# Substitutions in a nanobody against a phage tail protein

Target, a phage tail protein (possibly a single domain of it): MSFVLKSSSSSSYSWPVTIKTPDNGARKEETFDARFKRLPQSRINEIQVLVQKRVKAIQDGEEDTSGVTDQSIADEVLCGWDEVNDGEGEPVPFNAKTKKEILEIPMLASAIIEAYFDSLVETKKGN

Starting nanobody, numbered sequentially rather than by an antibody scheme: DVQLQASGGGSVQAGGSLRLSCVASQNIADIKYSGWYRQVPGSQRERVALIHRERTIYAGSVEGRFTISRDNAKNSIYLQMNNLKPEDSAVYYCRAVYDDPYWGQGTQVTVSS

Here is the predicted structure of the unmutated complex.
């Protein structure tokens, strides 16, 4: 193998993850910077299929046979973060324990997965 | 390899306005997202504004007073700061994320009471 374009300089990338929360009769967006792994295209395709199976099963009211959870997928793709603070306003360091703890927060794992797939879609914007 | 030049800082009285500019050395149409951060000595850098595609997000302390925008034709990212308060005094840094984050060198904002 003689071609190694991206592996030495960029094994991951930053992407914003946004969660919408209620705030005094309005919706408030909260955002942190996720660090996502650069996965091989074959693994990305597998994750997409598994997520589609989960969504389809839920929509049809059938058993989810995908073998994964939103937490397990988010755990695989997420390898860092910034702008994650605790209730006292102090930064939460990224490690195996804190990652598991935040993935227990309702809707957070699904927001991470949505942001991850959004990061893979290049949208051309008009200037 | 990506260079960001931040400018537009200065001294103003409380209630005043400033407009910060950040000019990128590469086409900002290729930026995934960008933002403005501020830092006072001895504190962590705080994000005050983020722009991603059509969405803008602000820190609660600046919401309604600050506006982030971009102008692809001028290859620039802006922060309009209105109703400035002494607690807004900081060095302001622009940030642009292509794959990895790149930072400007900062521009000082000083707000006198």
């Amino acid at each position: 193998m003689s071609f190694v374009l991206k592996s030495s300089s960029s094994s991951s990338y930053s992407w914003p993850v946004t969660i919408k929360t209620p705030d005094n009769g309005a919706r408030k967006e909260e955002t942190f910077d996720a660090r996502f792994k650069r996965l091989p295209q074959s693994r990305i395709n597998e994750i997409q299929v598994l997520v589609q199976k989960r969504v389809k099963a839920i929509q049809d009211g059938e058993e989810d046979t995908s073998g994964v959870t939103d937490q397990s997928i988010a755990d695989e793709v997420l390898c860092g973060w910034d702008e994650v603070n605790d209730g006292e306003g102090e930064p939460v360091p990224f490690n195996a324990k804190t990652k598991k703890e935040i993935l227990e927060i309702p809707m957070l794992a699904s927001a991470i997965i949505e942001a991850y797939f959004d990061s893979l879609v290049e949208t051309k914007k008009g200037n | 390899d990506v260079q960001l030049q931040a400018s537009g800082g200065g001294s103003v009285q409380a209630g005043g306005s400033l407009r910060l500019s950040c000019v990128a050395s590469q086409n900002i149409a290729d930026i995934k997202y960008s933002g403005w951060y501020r830092q006072v000595p001895g504190s962590q850098r705080e994000r005050v504004a983020l722009i991603h595609r059509e969405r803008t997000i602000y820190a609660g302390s600046v919401e309604g007073r600050f506006t982030i925008s971009r102008d692809n034709a001028k290859n620039s990212i802006y922060l309009q700061m209105n109703n400035l308060k002494p607690e807004d005094s900081a060095v302001y840094y622009c940030r642009a994320v292509y794959d990895d984050p790149y930072w400007g060198q900062g521009t000082q904002v000083t707000v006198s009471s």

All structures and binding effects described here were computed, not measured.

## 1. Phenylalanine in place of Tyr33

The binder's Tyr33, in CDR1, lay against the target's Ser14, Trp15, Pro16 and Asp33. With phenylalanine there, predicted binding was essentially unchanged, and the starting design remained the incumbent. The new ring met the same residues, suggesting that the hydroxyl mattered little at this stage. Elsewhere, the binder's Arg55 came near the target's like-charged Lys20.

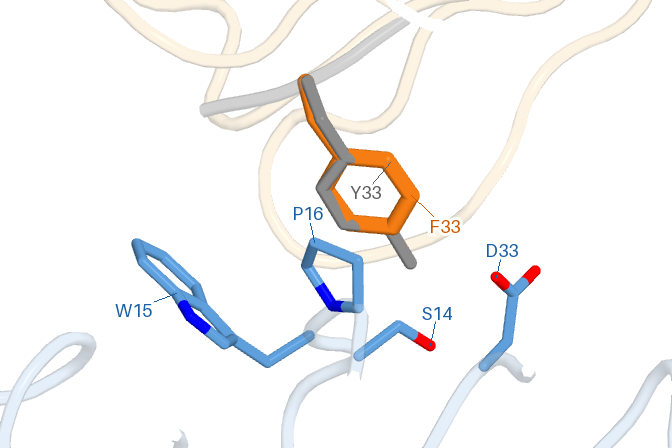
Phenylalanine (orange) in place of Tyr33 (gray), with the target's Ser14, Trp15, Pro16 and Asp33 (blue). Throughout, dashed lines are the polar contacts of just the one model drawn; the text counts only contacts that most of the models share.

## 2. Tyrosine in place of Asp100

Asp100, in the binder's CDR3, formed a salt bridge with the target's Arg35. Tyrosine was predicted to impair binding and was dropped. The candidate had no reliable bound arrangement, plausibly because a neutral ring could not replace the charge pairing.

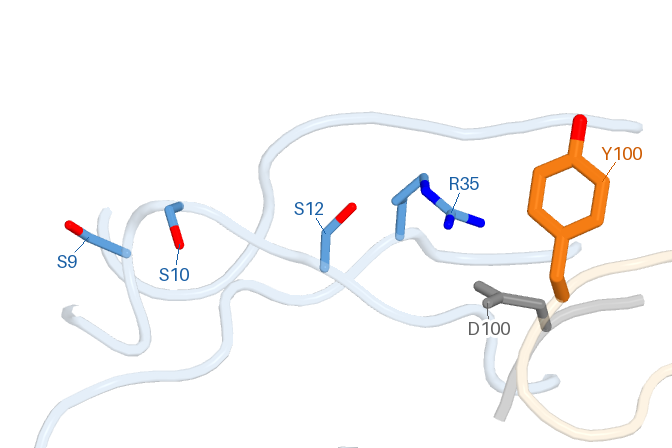
Tyrosine in place of Asp100, near the target's Ser9, Ser10, Ser12 and Arg35.

## 3. Tyrosine in place of Asp99

The neighboring CDR3 residue, Asp99, made a backbone-to-backbone hydrogen bond with the target's Ser14 and a salt bridge with its Arg38. This candidate scored below the incumbent, and its placement was uncertain. Tyrosine had the same backbone groups to offer, so the missing charge or added bulk was the likelier cause.

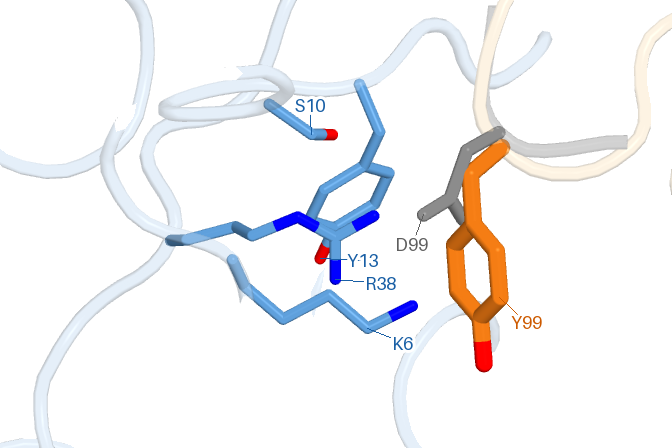
Tyrosine in place of Asp99, overlaid on the incumbent's pose, with the target's Lys6, Ser10, Tyr13 and Arg38.

## 4. Leucine in place of Pro101

The binder's Pro101, also in CDR3, only grazed the target's Ser14 and Arg35. Leucine brought a predicted loss and was discarded. No dependable model of the complex emerged. Proline restricts the backbone, and it may have held the preceding aspartates toward their arginine partners.

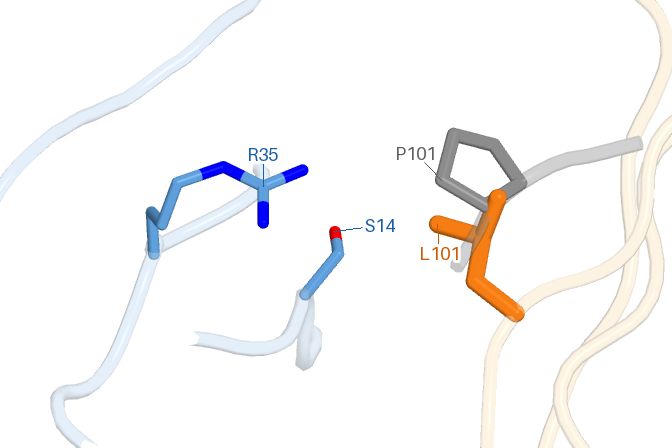
Leucine in place of Pro101, beside the target's Ser14 and Arg35.

## 5. Leucine in place of Tyr98

Tyr98, in the binder's CDR3, had no consistent contact with the target. The leucine candidate was predicted to bind more tightly and became the incumbent. Leu98 merely brushed the target's Ser14, too little to explain the gain, though a smaller side chain may have helped the loop settle.

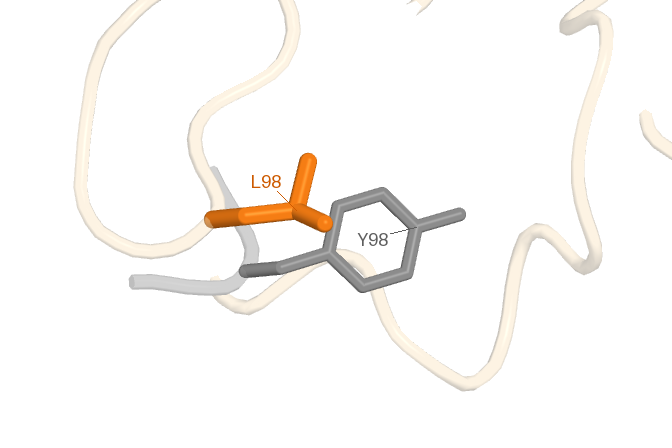
Leucine in place of Tyr98, with no target residue near enough to be drawn.

## 6. Tryptophan in place of Tyr33

In the new incumbent, the binder's Tyr33 still covered the target's Ser14, Trp15, Pro16 and Asp33, and also hydrogen-bonded to that aspartate. Tryptophan was predicted to be very harmful, so tyrosine stayed. The candidate could not be positioned with confidence. Since phenylalanine had been tolerated, the larger double ring was probably a poor fit.

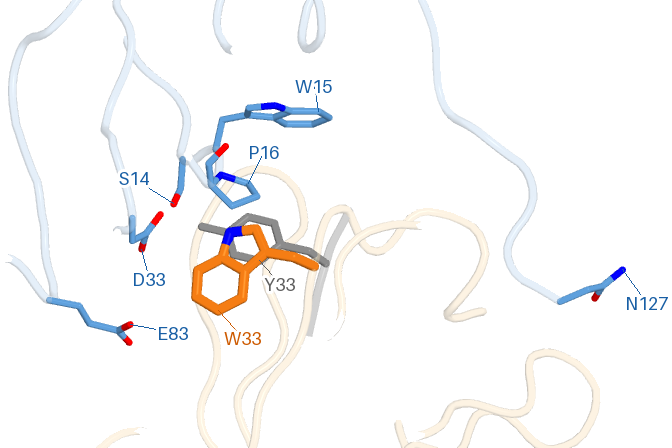
Tryptophan in place of Tyr33, among the target's Ser14, Trp15, Pro16, Asp33, Glu83 and Asn127.

## 7. Threonine in place of Asp99

Besides its links to the target's Ser14 and Arg38, the binder's Asp99 now rested on Tyr13 and hydrogen-bonded through its backbone to Arg35. Threonine scored far below the incumbent and left the binding mode unresolved. With both a small and a large neutral residue faring poorly, loss of the negative charge seemed the common cause.

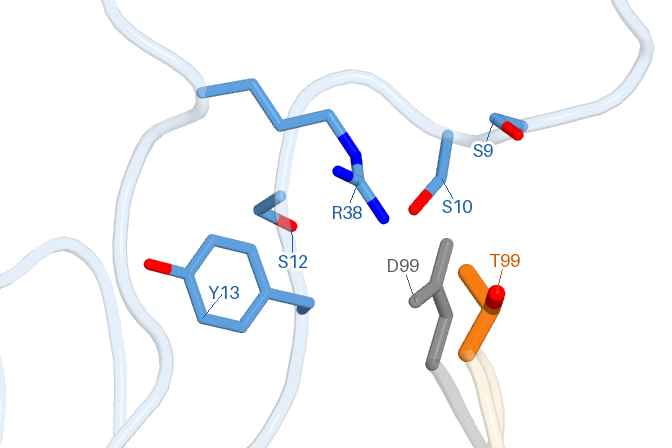
Threonine in place of Asp99, overlaid on the incumbent's pose, with the target's Ser9, Ser10, Ser12, Tyr13 and Arg38.

## 8. Asparagine in place of Val97

Val97, in the binder's CDR3, made only glancing contact with the target's Ser14. Asparagine produced a large predicted loss and was rejected. No trustworthy pose was found. Valine branches at its beta carbon, which favors an extended backbone, and losing that branch may have unsettled the loop.

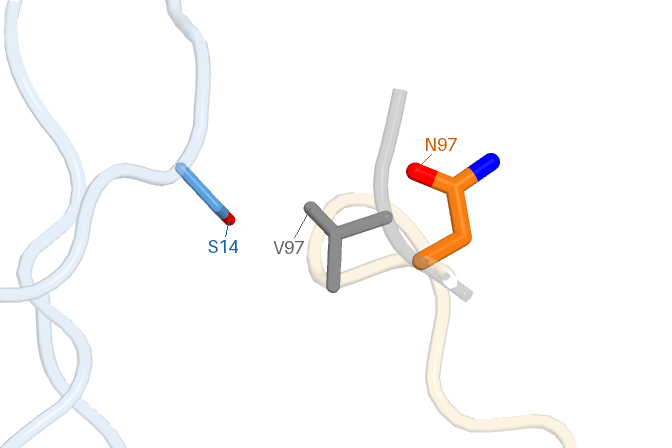
Asparagine in place of Val97, next to the target's Ser14.

## 9. Valine in place of His52

The binder's His52, in CDR2, sat against the target's Trp15 and Pro16. Valine was predicted to improve binding and joined Leu98 in the incumbent.

It kept both contacts, and new ones appeared elsewhere. The binder's Tyr37 and Arg47 reached the target's Glu83, by a hydrogen bond and a salt bridge respectively, while its Arg53 hydrogen-bonded to the backbone of the target's Val121. A compact, nonpolar side chain probably suited the tryptophan and proline rings better, allowing a closer overall fit.

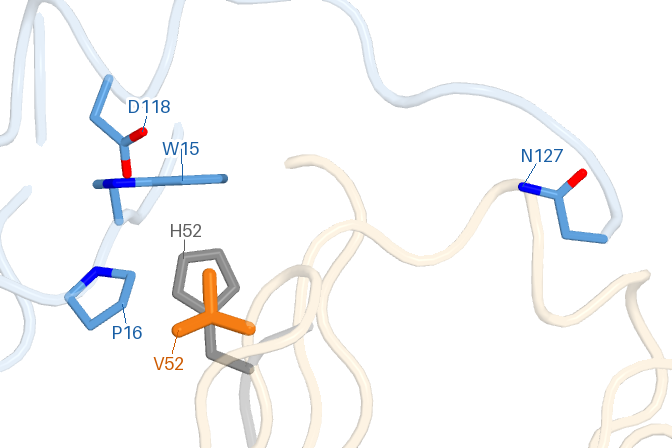
Valine in place of His52, with the target's Trp15, Pro16, Asp118 and Asn127.

## 10. Serine in place of Arg53

Arg53, in the binder's CDR2, leaned on the target's Trp15 and Val121, formed a salt bridge with Asp118, and hydrogen-bonded to Thr123 and the backbones of Asp118 and Val121. With serine, the nanobody was predicted to bind much more weakly, so arginine was retained. The candidate found no convincing position, presumably because serine lacked the reach and charge to sustain this network.

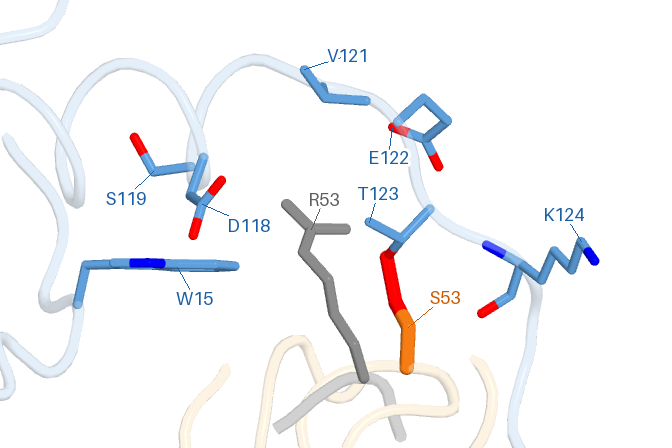
Serine in place of Arg53, facing the target's Trp15, Asp118, Ser119, Val121, Glu122, Thr123 and Lys124.

## 11. Leucine in place of Ile57

The binder's Ile57, in CDR2, skimmed the target's Thr18, Glu29 and Thr31. Leucine was predicted to impair binding severely and was set aside. It settled against Glu29, a contact that hardly explained so large an effect. The two residues are isomers, so shape probably mattered more than size.

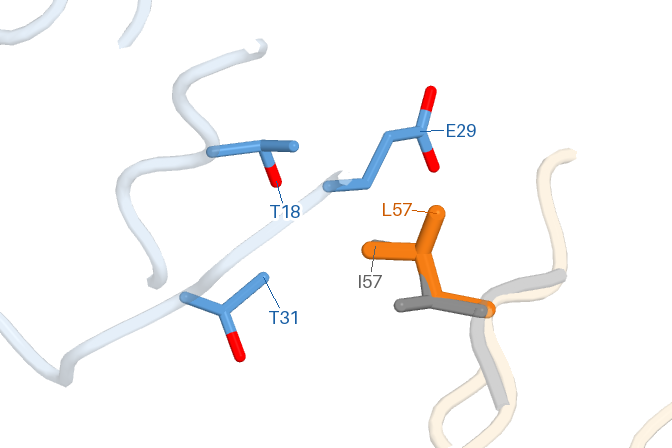
Leucine in place of Ile57, near the target's Thr18, Glu29 and Thr31.

## 12. Arginine in place of Lys32

Lys32, in the binder's CDR1, lay along the target's Trp15. Arginine was predicted to be helpful and was carried forward with Val52 and Leu98. It preserved the tryptophan contact and added a hydrogen bond to the backbone of the target's Ser119. Its flat guanidinium group, with greater reach and more hydrogen-bond donors, likely let it serve both partners.

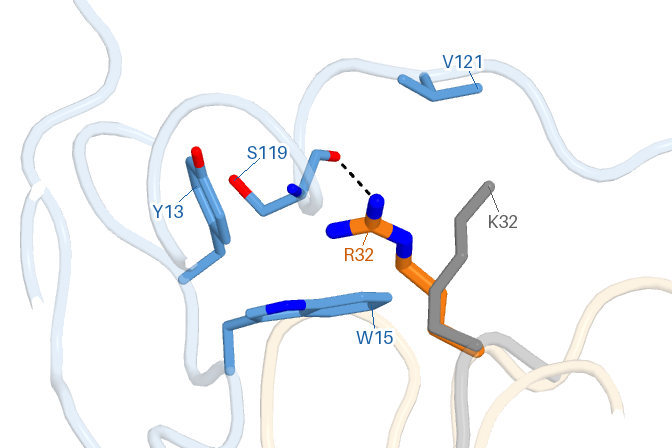
Arginine in place of Lys32, with the target's Tyr13, Trp15, Ser119 and Val121.

## 13. Tryptophan in place of Tyr33, with Arg32 and Val52 present

The binder's Tyr33 still spanned the target's Ser14, Trp15, Pro16 and Asp33, hydrogen-bonding to the last. In this background, tryptophan scored below the incumbent and was not kept.

The ring met the same residues but hydrogen-bonded to the backbone of Ser14 instead of to Asp33. The binder's Leu50 lost contact with the target's Pro16, and its Asp99 lost the backbone hydrogen bond to Arg35. The extra bulk apparently fitted only at its neighbors' expense.

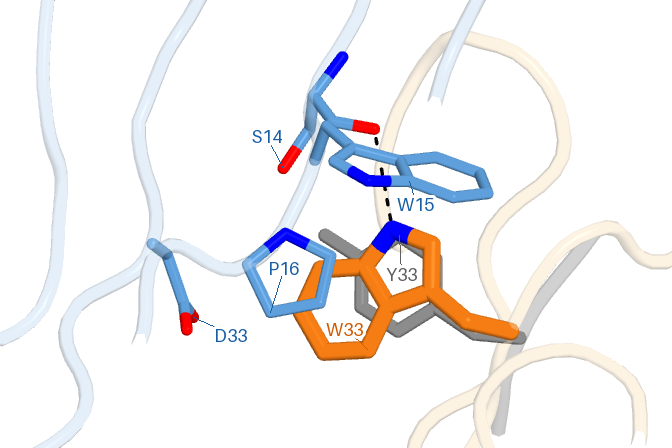
Tryptophan in place of Tyr33, against the target's Ser14, Trp15, Pro16 and Asp33.

## 14. Threonine in place of Ile57

The binder's Ile57 now made light contact with the target's Thr18 and Thr31. A large predicted loss followed the substitution, and isoleucine stayed.

Thr57 only brushed the target's Glu29. The binder's Tyr37 lost its hold on Glu83, and its Arg47 lost a hydrogen bond to the target's Thr31 backbone. Threonine shares isoleucine's beta branch, so branching alone seemed insufficient here.

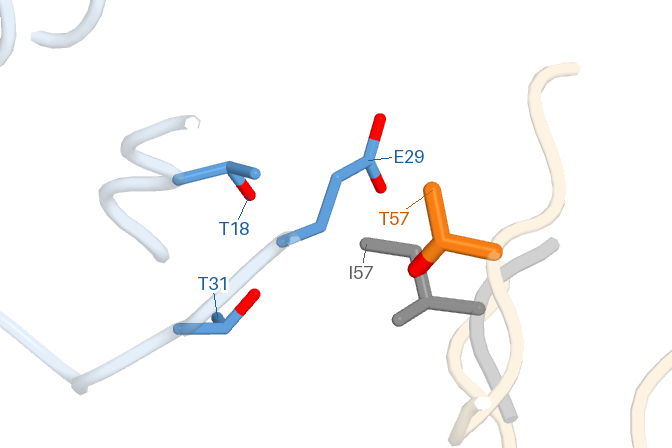
Threonine in place of Ile57, near the target's Thr18, Glu29 and Thr31.

## 15. Methionine in place of Ile57

This substitution also started from the binder's Ile57 and its faint contacts with the target's Thr18 and Thr31. The candidate scored far below the incumbent and was discarded.

Methionine kept those contacts, but the binder's framework loosened: Tyr37 no longer rested on the target's Glu83, Gln44 left Pro91, and Arg47 lost its bond to the Thr31 backbone. Taken together, the substitutions at position 57 suggested that isoleucine's particular nonpolar shape helped seat the framework.

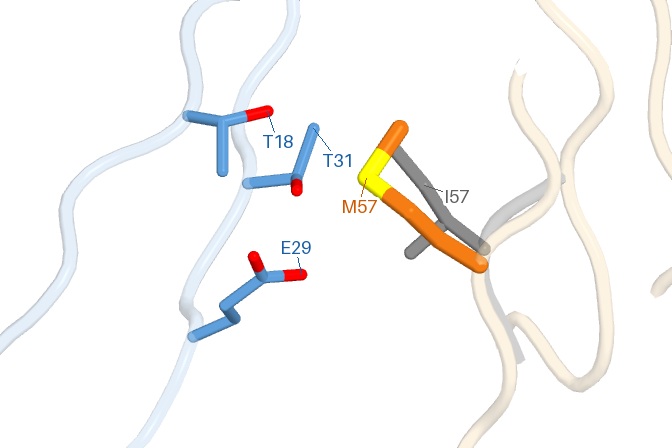
Methionine in place of Ile57, near the target's Thr18, Glu29 and Thr31.

## 16. Glutamate in place of Asp100

The binder's Asp100 remained paired with the target's Arg35. Glutamate was predicted to be very harmful and was rejected. The complex could not be modelled reliably even though the charge was preserved. Together with the tyrosine result, this suggested a need for aspartate's short side chain, whether to reach the arginine correctly or to shape the loop.

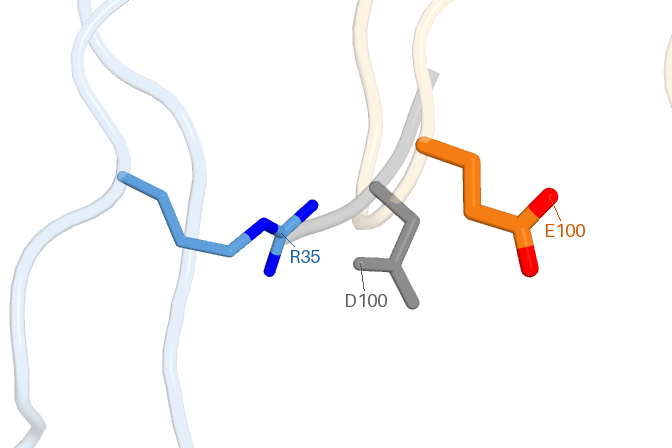
Glutamate in place of Asp100, beside the target's Arg35.

## 17. Threonine in place of Val97

The binder's Val97 still just grazed the target's Ser14. Threonine yielded a predicted gain, and this candidate became the incumbent.

Thr97 touched Ser14 just as lightly, while the binder's Tyr33 stopped pressing against the target's Asp33 but kept their hydrogen bond. These contacts did not account for the gain. Unlike asparagine, threonine retains valine's beta branch, which may explain why it could bring polarity without unsettling the loop.

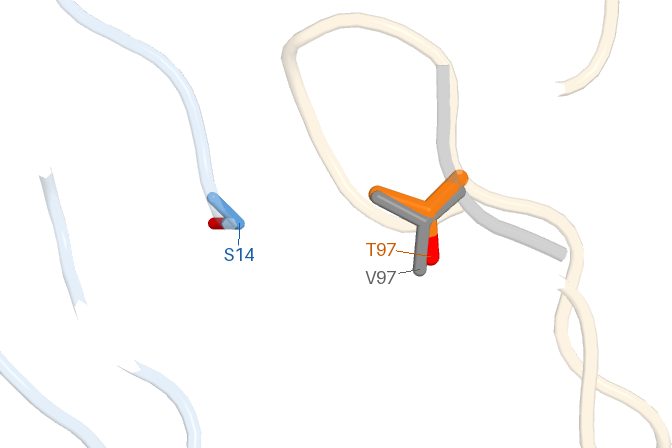
Threonine in place of Val97, next to the target's Ser14.

## The best design

The best design combined Arg32, Val52, Thr97 and Leu98. It was predicted to bind far more tightly than the starting nanobody, with a confidently modelled interface.

Final sequence: DVQLQASGGGSVQAGGSLRLSCVASQNIADIRYSGWYRQVPGSQRERVALIVRERTIYAGSVEGRFTISRDNAKNSIYLQMNNLKPEDSAVYYCRATLDDPYWGQGTQVTVSS

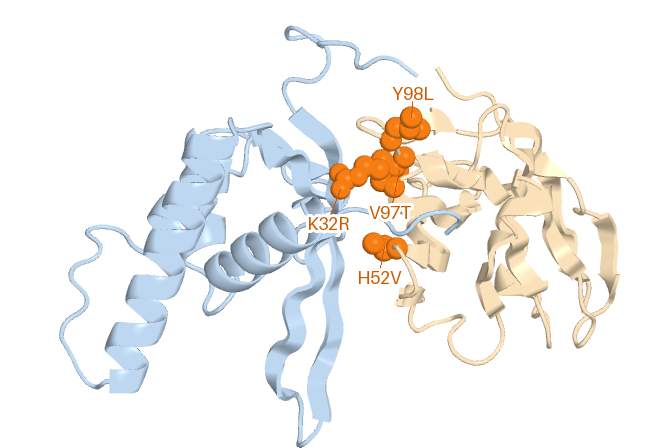
The final complex, with the target in pale blue, the binder in pale orange and the substituted side chains as orange spheres.

## What the target wants from a binder

Around the target's Trp15 and Pro16, the predictions favored a single aromatic ring at binder position 33 and a compact nonpolar residue at 52. They favored arginines at 32 and 53, bridging from Trp15 to the target's stretch from Asp118 to Thr123. In CDR3, they favored aspartates at 99 and 100, opposite the target's Arg38 and Arg35.

Other binder residues supported the modelled interface but were never substituted. Tyr37, Arg47 and Arg95 converged on the target's Glu83, with Arg47 also holding Thr31 and Arg95 pairing with Asp33. Gln44 met the target's Gly89 and Pro91, while Arg70 and Asn72 bonded to its Asn127 backbone.

Binder positions with little target contact also mattered: the predictions favored isoleucine at 57, a small beta-branched residue at 97 (threonine over valine), leucine at 98 and proline at 101. They argued against tryptophan at 33, a short neutral residue at 53, neutralizing either CDR3 aspartate or lengthening Asp100, and treating Ile57 as freely exchangeable.